The starting design is an antibody Fv against small ribosomal subunit protein uS15 from Caulobacter vibrioides. It sits across a mostly helical face of the target, with both chains in contact. All structures and outcomes here are model predictions, not experimental results.

Target: MSITLERKAALIAEHARSTGDTGSAEVQVAILSERIANLTEHFKTHKKDNHSRRGLLKLVSQRRRLLDHLKKSDAARYQSLIEKLGLRR

Starting design: VH: QVQLVQSGAEVKKPGASVKVSCKASGYTFTHYLLTWVRQAPGQGLEWMGWINQEYNRTNYAQRLQGRVTMTTDTSTSTAYMELRSLRSDDTAVYYCARGARNEYYILTYALDPWGQGTLVTVSS VL: DIQMTQSPSSLSASVGDRVTITCRASQSISYYLNWYQQKPGKAPKLLISAASNLQSGVPSRFSGSGSGTDFTLTISSLQPDDFATYYCQQGYLVTRTFGQGTKLEIK

Computed backbone of the complex, before any changes:
Amino acid sequence: MSITLERKAALIAEHARSTGDTGSAEVQVAILSERIANLTEHFKTHKKDNHSRRGLLKLVSQRRRLLDHLKKSDAARYQSLIEKLGLRR
Amino acid sequence: QVQLVQSGAEVKKPGASVKVSCKASGYTFTHYLLTWVRQAPGQGLEWMGWINQEYNRTNYAQRLQGRVTMTTDTSTSTAYMELRSLRSDDTAVYYCARGARNEYYILTYALDPWGQGTLVTVSS
Amino acid sequence: DIQMTQSPSSLSASVGDRVTITCRASQSISYYLNWYQQKPGKAPKLLISAASNLQSGVPSRFSGSGSGTDFTLTISSLQPDDFATYYCQQGYLVTRTFGQGTKLEIK
């Protein structure tokens, strides 16, 4: 379950910390969150697709690791990001 | 309570500029995009652009590119929209609106709440 | 650019009627479609986000459905308070394109 190049560009544009930022925690978490959402919707109607289930778990773990790292290194950016994305703890 | 309160109505001549303010309260100003939308009399809603005030990044509607500037003052939680080289067809109610969020991860970019609107009249 | 086309442009209906308003996107926008109600002299009010998520305080007679390119707003039993103009809006790309609006009038 991939996102379109146009949608990815939109997520980058809105979450980039500076012009050309395609790799910050903010951008990566936004892209991961979109992919998680898409697989979650797929999962509601394709419950026996174990490949997609493993992919979802991988994405969730990847996002968790990025968020945990950001929280430790920059708590203010972490709070902003989880609020912006609706990922409140 | 989240509120967006806009500056008052303005009357301008063609060629002038207008700067509309939008003061936010009741939420962390830098954590949400602000969007500007206008509505000409009897017409529909027209998206003008948005600003990410945390990183000072903007995106403007193509037909307004070069004439519009969106800025913020984070110390007063206030957003500004300036439209230059005004024409009569810029007569409209100008709204600011906050990007709403669902509770998880989905960025629908819905707009909630909206400011009360600012009428800008451009007449010769 | 994504074009958002609403249908119909205007509609006359009676209290108690079931009303359906459609919104079509020029390309897929997945479920990133929002619906607004606007009454004369007032700012728009968000009704539905993400195609089908009813906002707090919005009566349950309002519902939304669809994904991809075709979306529907339905009012199951029209009330006097529902006479307004309705707008769809895509939040899929960097732009926030609105449909042209559907004016719902009392018959």
């Amino acid at each position: 379950m991939s996102i379109t190049l146009e949608r990815k560009a939109a997520l980058i544009a809105e979450h980039a910390r500076s012009t050309g930022d395609t790799g910050s925690a903010e951008v990566q978490v936004a892209i991961l969150s979109e992919r998680i959402a898409n697989l979650t919707e797929h999962f509601k109607t394709h419950k026996k697709d174990n490949h997609s289930r493993r992919g979802l778990l991988k994405l969730v773990s990847q996002r968790r690791r990025l968020l945990d790292h950001l929280k430790k290194s920059d708590a203010a950016r972490y709070q902003s990001l989880i609020e912006k994305l609706g990922l409140r703890r | 309570q989240v509120q967006l309160v806009q500056s008052g109505a303005e009357v301008k001549k063609p060629g002038a500029s207008v700067k509309v303010s939008c003061k936010a309260s009741g939420y962390t100003f830098t954590h949400y995009l602000l969007t500007w939308v206008r509505q000409a009399p009897g017409q529909g809603l027209e998206w003008m652009g948005w600003i990410n005030q945390e990183y000072n990044r903007t995106n403007y509607a193509q037909r307004l590119q070069g004439r519009v500037t969106m800025t913020t003052d984070t110390s007063t939680s206030t957003a500004y929209m300036e439209l230059r080289s005004l024409r009569s067809d810029d007569t409209a109610v100008y709204y600011c609106a906050r990007g709403a969020r669902n509770e998880y991860y989905i960025l629908t970019y819905a707009l909630d709440p909206w400011g009360q609107g600012t009428l800008v009249t451009v007449s010769s | 650019d994504i074009q958002m086309t609403q249908s119909p442009s205007s509609l006359s209906a009676s209290v108690g009627d079931r009303v359906t308003i459609t919104c079509r996107a020029s390309q897929s926008i997945s479920y990133y479609l929002n619906w607004y109600q606007q009454k004369p002299g007032k700012a728009p009010k968000l009704l539905i986000s993400a195609a089908s998520n009813l906002q707090s305080g919005v009566p349950s007679r309002f519902s939304g459905s669809g994904s991809g390119t075709d979306f529907t707003l339905t009012i199951s039993s029209l009330q006097p308070d529902d006479f307004a103009t309705y707008y769809c809006q895509q939040g899929y790309l960097v732009t926030r394109t609105f449909g042209q609006g559907t004016k719902l009038e009392i018959k």

Numbering is sequential along each chain, and binder residues are marked heavy-chain or light-chain. Light-chain CDR1 and CDR3 cover target Thr4 to Ala10, with light-chain Tyr32 also reaching target Glu34. Heavy-chain CDR1 and CDR2 meet target Ser80, Glu83, Lys84 and the stretch from Ala13 to Arg17, while heavy-chain CDR3 lies against target Ala37 and Leu85. Both chains converge on target Glu14.

The first variant changes heavy-chain tyrosine 104 to asparagine, tyrosine 105 to phenylalanine and leucine 107 to tyrosine, plus light-chain arginine 96 to threonine. The original residues respectively graze target Leu85 to Leu87, contact Ala37, contact Leu85 and form a salt bridge with Glu14. Predicted affinity is about the same, so the starting design remains the running best. Heavy-chain Tyr107 adds contact with target Ser33 and Glu34, while the light-chain salt bridge disappears. Gains and losses may cancel.

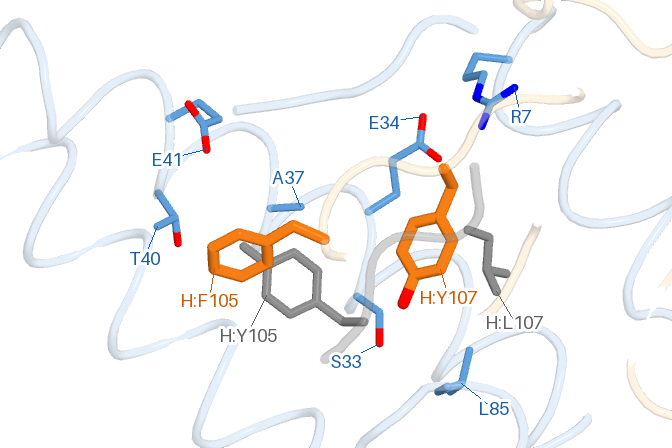
Heavy-chain leucine 107 to tyrosine and tyrosine 105 to phenylalanine near target Ser33, Glu34, Ala37 and Leu85, with old side chains gray, new ones orange and target residues blue. In every panel, a dashed line is a polar contact in that particular model; a bond that most other predictions lack is treated as absent in the text.

Heavy-chain glycine 99 to lysine alters a CDR3 position with no steady target contact. The variant is predicted to bind far better and becomes the running best. The lysine hydrogen-bonds to the backbone of target Lys84. A long, positive side chain probably helps by reaching polar groups that glycine cannot, including the nearby acid of target Glu14.

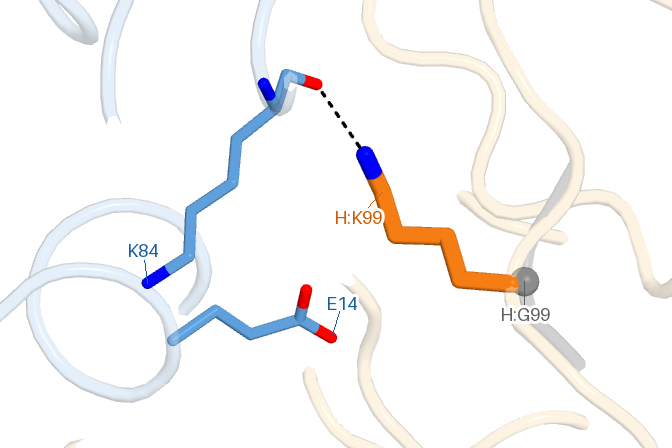
Heavy-chain glycine 99 to lysine, with target Glu14 and Lys84.

Light-chain tyrosine 92 to aspartate replaces a CDR3 residue that hydrogen-bonds to target Thr4, rests against Arg7 and bonds to it through its own backbone. Predicted affinity is far lower, and the substitution is dropped. The model finds no reliable placement for the antibody, so new contacts cannot be read. The ring's cover of target Arg7 is plausibly worth more than an opposite charge.

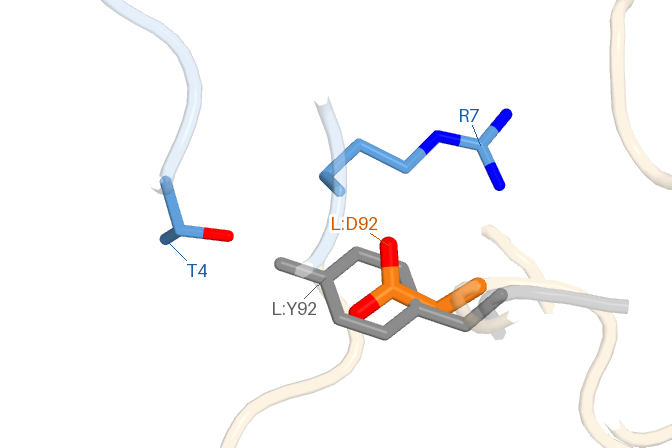
Light-chain tyrosine 92 to aspartate, with target Thr4 and Arg7.

The next variant pairs heavy-chain asparagine 52 to aspartate with leucine 107 to tyrosine. The asparagine hydrogen-bonds to the backbone of target Glu14; the leucine contacts target Leu85 and bonds to Arg7 through its backbone. The calculation favors the pair, and both enter the running best. Heavy-chain Asp52 forms a salt bridge with target Lys84, while Tyr107 has no lasting contact. The charge pair is the likelier cause, though it is not tested alone.

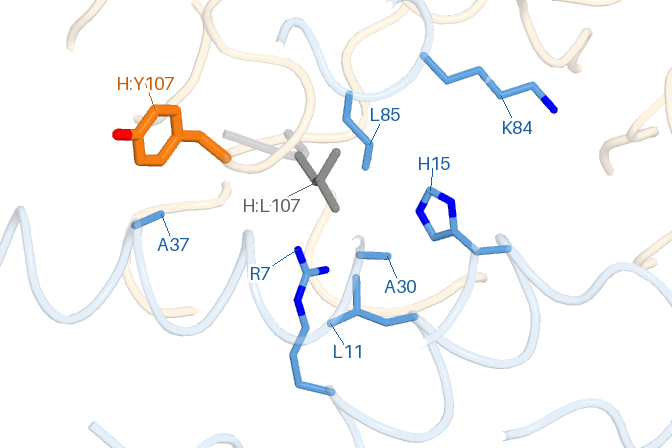
Heavy-chain leucine 107 to tyrosine, with target Arg7, Leu11, His15 and Leu85.

Another variant combines heavy-chain histidine 31 to aspartate, tyrosine 55 to lysine and tyrosine 105 to leucine with light-chain tyrosine 31 to arginine. In that order, the old residues contact target Ser80 and Glu83, rest on Arg17 while hydrogen-bonding to Glu26, brush Leu85 and Gly86, and contact Glu41. It is predicted to bind worse and is set aside. Heavy-chain Leu105 settles against target Arg63, Leu85 and Leu87, but Lys55 brings positive charge near target Lys84, whose salt bridge to heavy-chain Asp52 is lost. That repulsion, with the lost bonds to target Glu26 and Glu83, may outweigh the new packing.

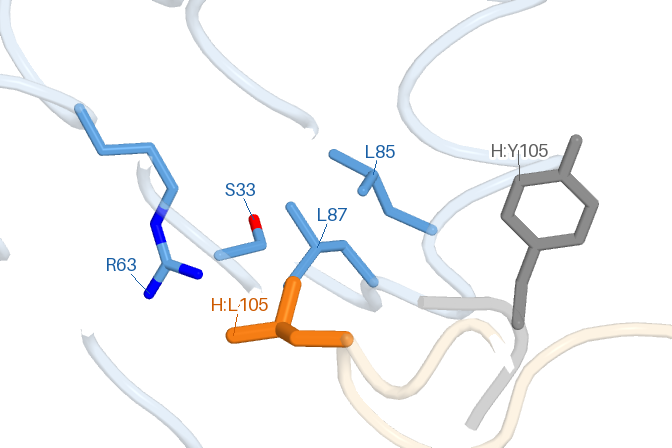
Heavy-chain tyrosine 105 to leucine near target Ser33, Arg63, Leu85 and Leu87, with the old binder laid onto the new pose.

Heavy-chain tyrosine 104 to phenylalanine removes a hydroxyl from a residue with no stable hold on the target. Predicted affinity is essentially unchanged, and the running best stands. The phenylalanine only skims target Leu85 and Gly86, suggesting that the hydroxyl matters little here.

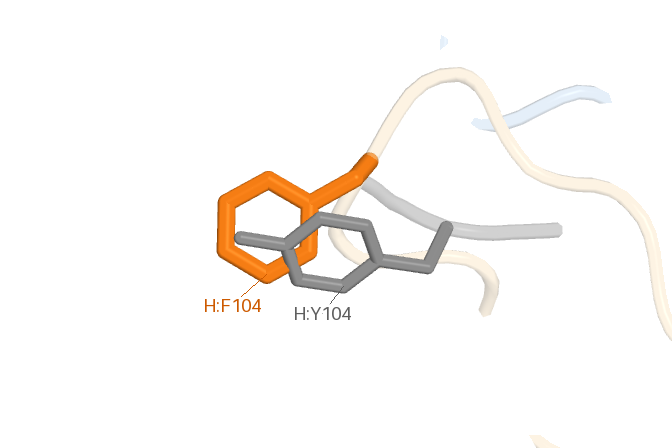
Heavy-chain tyrosine 104 to phenylalanine, with no target residue close enough to be drawn.

Light-chain valine 94 to alanine shortens a side chain lying against target Ala10. The calculation rates the two about equally, and valine stays. Alanine makes only glancing contact with target Ala10 and Ala13, so this small hydrophobic contact seems to contribute little.

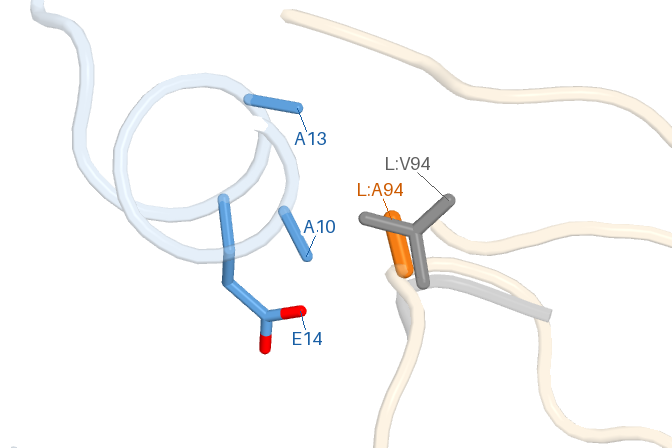
Light-chain valine 94 to alanine, with target Ala10, Ala13 and Glu14.

Heavy-chain tyrosine 32 to isoleucine, tyrosine 105 to leucine and tyrosine 107 to serine come together with light-chain tyrosine 92 to histidine. Heavy-chain Tyr32 hydrogen-bonds to target Glu83 and light-chain Tyr92 to target Thr4, while the other two touch little. Predicted affinity is lower, and none is kept. Heavy-chain Ile32 and light-chain His92 still lie against target Glu83 and Arg7, respectively, but both tyrosine side-chain hydrogen bonds are gone, which could explain the decline.

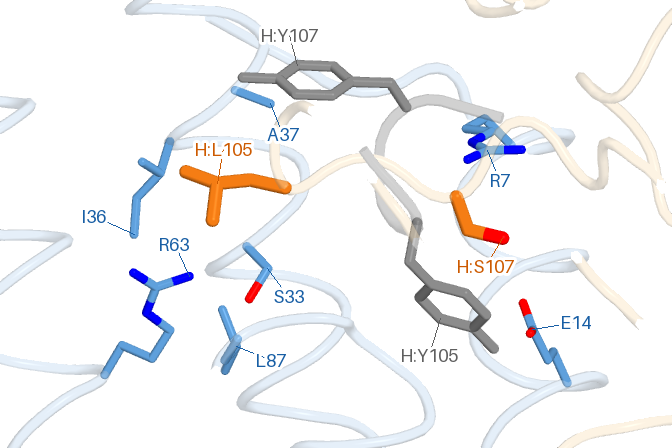
Heavy-chain tyrosine 105 to leucine and tyrosine 107 to serine near target Arg7, Ser33, Ala37 and Leu87, with the old binder laid onto the new pose.

The next substitutions are heavy-chain glutamate 54 to threonine, tyrosine 105 to phenylalanine and tyrosine 107 to aspartate, with light-chain tyrosine 32 to methionine. The glutamate bonds to target Ser80 and pairs with Lys84, and the heavy-chain tyrosines are barely engaged. The light-chain tyrosine contacts target Arg7 and hydrogen-bonds to Glu34. This variant is predicted to bind far worse and is discarded. Heavy-chain Thr54 trades the salt bridge for a hydrogen bond, light-chain Met32 loses the bond to target Glu34, and heavy-chain Asp107 puts negative charge near target Glu14. Any of these could contribute.

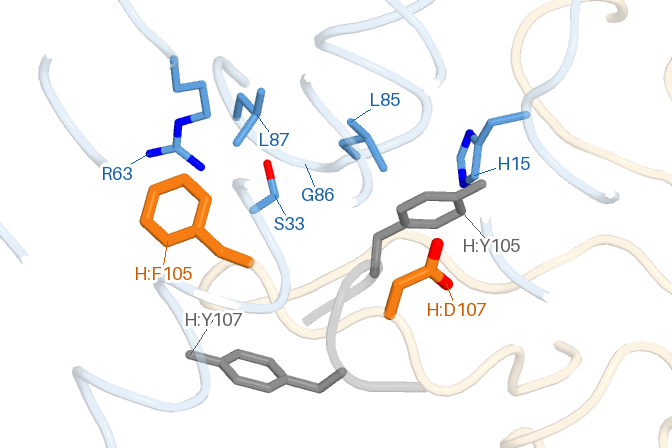
Heavy-chain tyrosine 105 to phenylalanine and tyrosine 107 to aspartate near target His15, Ser33, Leu85 and Leu87, with the old binder laid onto the new pose.

A further variant makes heavy-chain histidine 31 to aspartate, arginine 57 to aspartate and isoleucine 106 to valine, plus light-chain arginine 96 to tyrosine. The old residues respectively contact target Ser80 and Glu83, bond to the backbone of Ala13 and Ala16, graze Ala37 and pair with Glu14. The calculation strongly disfavors it, leaving the running best in place. No trustworthy pose emerges. Removing two arginines and adding two acids may suit the surface around target Glu14 and Glu83 poorly.

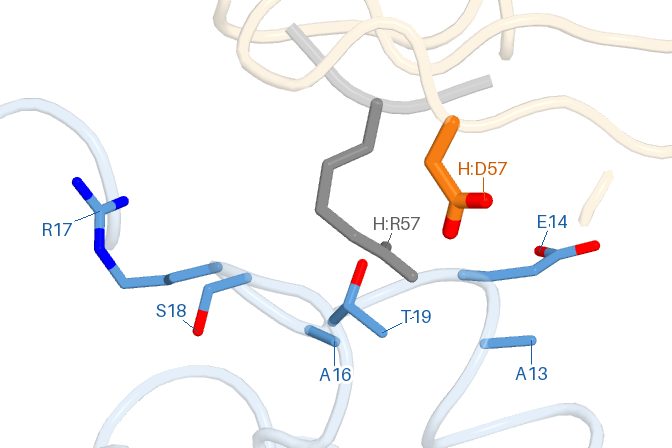
Heavy-chain arginine 57 to aspartate, with target Ala13, Glu14, Ala16 and Ser18.

Heavy-chain tyrosine 55 to lysine and tyrosine 105 to leucine are next joined by light-chain asparagine 53 to serine and arginine 96 to threonine. Heavy-chain Tyr55 holds target Arg17 and Glu26, light-chain Arg96 pairs with target Glu14, and the others contact little or nothing. Predicted affinity falls, so the variant is not adopted. Heavy-chain Lys55 again sits near target Lys84 and lacks the bond to Glu26, a plausible cost. Light-chain Thr96 leaves target Glu14, although heavy-chain Lys99 now pairs with that acid.

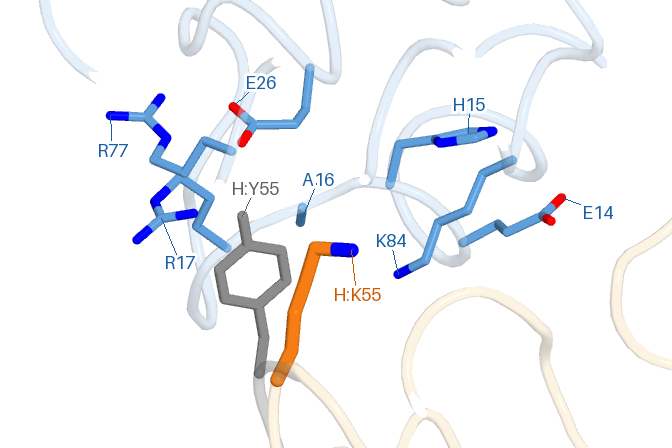
Heavy-chain tyrosine 55 to lysine, with target Ala16, Arg17, Glu26 and Lys84.

Heavy-chain tyrosine 32 to asparagine and tyrosine 55 to arginine replace the hydrogen-bond partners of target Glu83 and Glu26. The pair is predicted to bind worse and is not kept. Both bonds vanish, and heavy-chain Arg55, though touching target Glu26, lies near the like charge of Lys84. Lysine and arginine both appear ill suited to this position, but neither is tried alone.

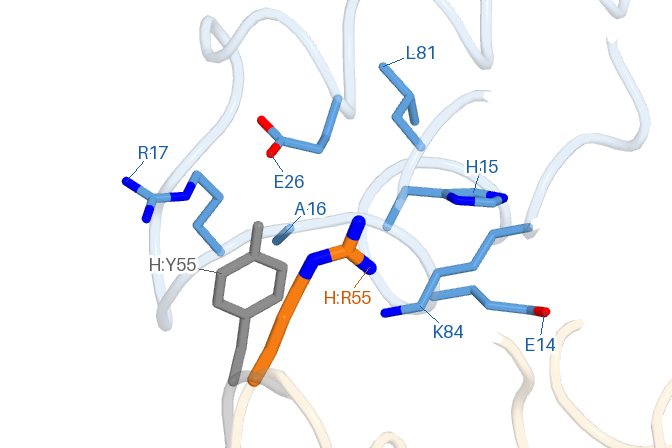
Heavy-chain tyrosine 55 to arginine, with target Arg17, Glu26 and Lys84.

Another variant has heavy-chain tyrosine 32 to proline and leucine 33 to glycine, with light-chain tyrosine 92 to phenylalanine and arginine 96 to aspartate. These positions respectively contact target Glu83, Glu14, Thr4 with Arg7, and Glu14 again. Predicted affinity is much lower, and the running best is retained. Light-chain Phe92 keeps target Arg7 but loses Thr4, and the other new residues make no steady contact. Adjacent proline and glycine may also reshape heavy-chain CDR1.

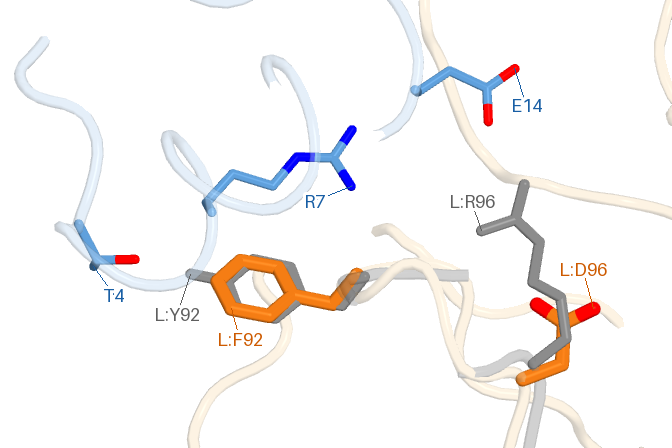
Light-chain tyrosine 92 to phenylalanine and arginine 96 to aspartate, with target Thr4, Arg7 and Glu14.

In the heavy chain, leucine 33 to threonine accompanies tyrosine to phenylalanine at 104, 107 and 109. The residues at 33 and 109 lie against target Glu14; those at 104 and 107 have no steady contact. The variant is predicted to bind better and becomes the running best. Heavy-chain Phe107 nestles among target Leu11, His15, Ala30, Ser33 and Leu85, Phe104 meets target Leu87, and Phe109 adds target Arg7. Heavy-chain Thr33 only brushes target Glu14, which now pairs with heavy-chain Lys99, while the heavy-chain Asp52 salt bridge is lost. Better burial of nonpolar rings is a likely reason, but the credit belongs to the set.

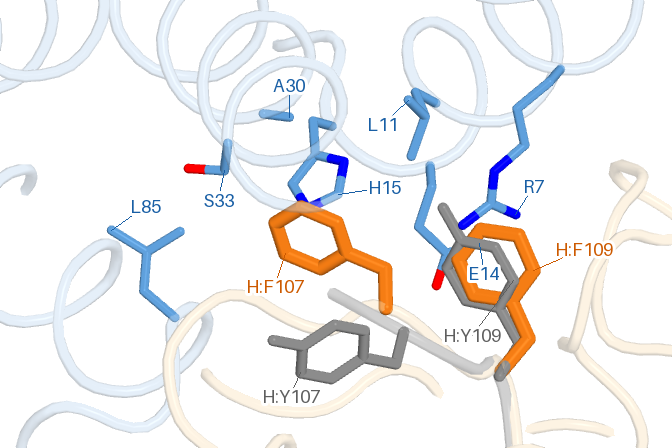
Heavy-chain tyrosine 107 and tyrosine 109 to phenylalanine near target Arg7, Leu11, Glu14, His15 and Leu85, with the old binder laid onto the new pose.

Heavy-chain asparagine 102 to arginine and phenylalanine 107 to tyrosine alter a hydrogen bond to the backbone of target Lys84 and the ring between target Leu11 and Leu85. The calculation disfavors this variant, and neither substitution is kept. Heavy-chain Arg102 contacts target Leu85 but loses the hydrogen bond. Heavy-chain Tyr107 bonds to target His15 and leaves Ala30, Ser33 and Leu85, suggesting that the hydroxyl fits this largely nonpolar patch less well.

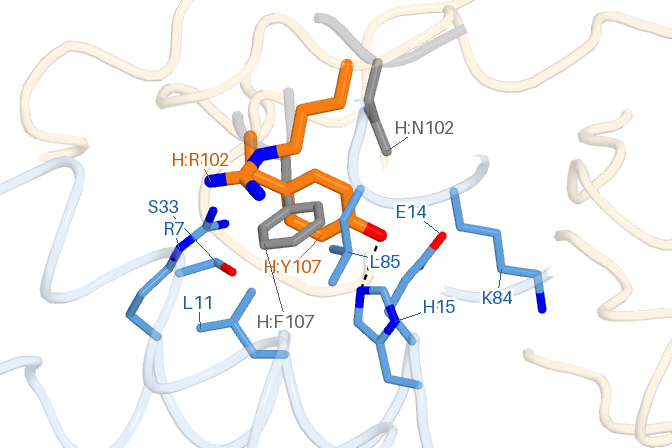
Heavy-chain phenylalanine 107 to tyrosine and asparagine 102 to arginine, with target Leu11, His15, Ser33, Lys84 and Leu85.

The best design overall therefore carries heavy-chain Thr33, Asp52, Lys99, Phe104, Phe107 and Phe109 with the original light chain. It is predicted to bind far better than the start, with a confidently modelled interface.

Final design: VH: QVQLVQSGAEVKKPGASVKVSCKASGYTFTHYTLTWVRQAPGQGLEWMGWIDQEYNRTNYAQRLQGRVTMTTDTSTSTAYMELRSLRSDDTAVYYCARKARNEFYIFTFALDPWGQGTLVTVSS VL: DIQMTQSPSSLSASVGDRVTITCRASQSISYYLNWYQQKPGKAPKLLISAASNLQSGVPSRFSGSGSGTDFTLTISSLQPDDFATYYCQQGYLVTRTFGQGTKLEIK

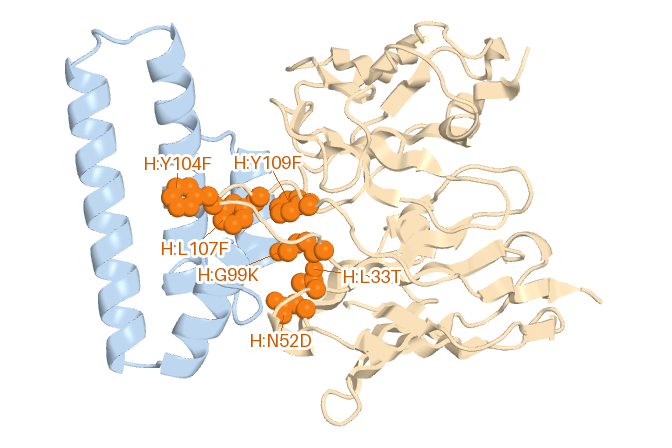
The whole final complex, with the target pale blue, the binder pale orange and side chains that differ from the start as orange spheres.

The predictions favor a binder that combines matched charges with aromatic packing. The clearest single gain is lysine at heavy-chain 99, which ends up sharing target Glu14 with light-chain Arg96. Target Lys84 suits nearby acids, at heavy-chain 54 and possibly 52. The patch around target Leu11, Ala30 and Leu85 appears to suit phenylalanine at heavy-chain 107, flanked by rings at 104, 105 and 109. Light-chain 92 favors a ring over target Arg7, with tyrosine also reaching Thr4. Tyrosines at heavy-chain 32 and 55 and light-chain 32 supply hydrogen bonds to target Glu83, Glu26 and Glu34, and heavy-chain Arg57 holds the target backbone around Ala13, though these are only tested in combination. Light-chain 94 tolerates alanine. The calculations argue against aspartate at light-chain 92 and, less directly, against positive charge at heavy-chain 55, acids near target Glu14 or Glu83, and stripping the hydrogen-bonding tyrosines.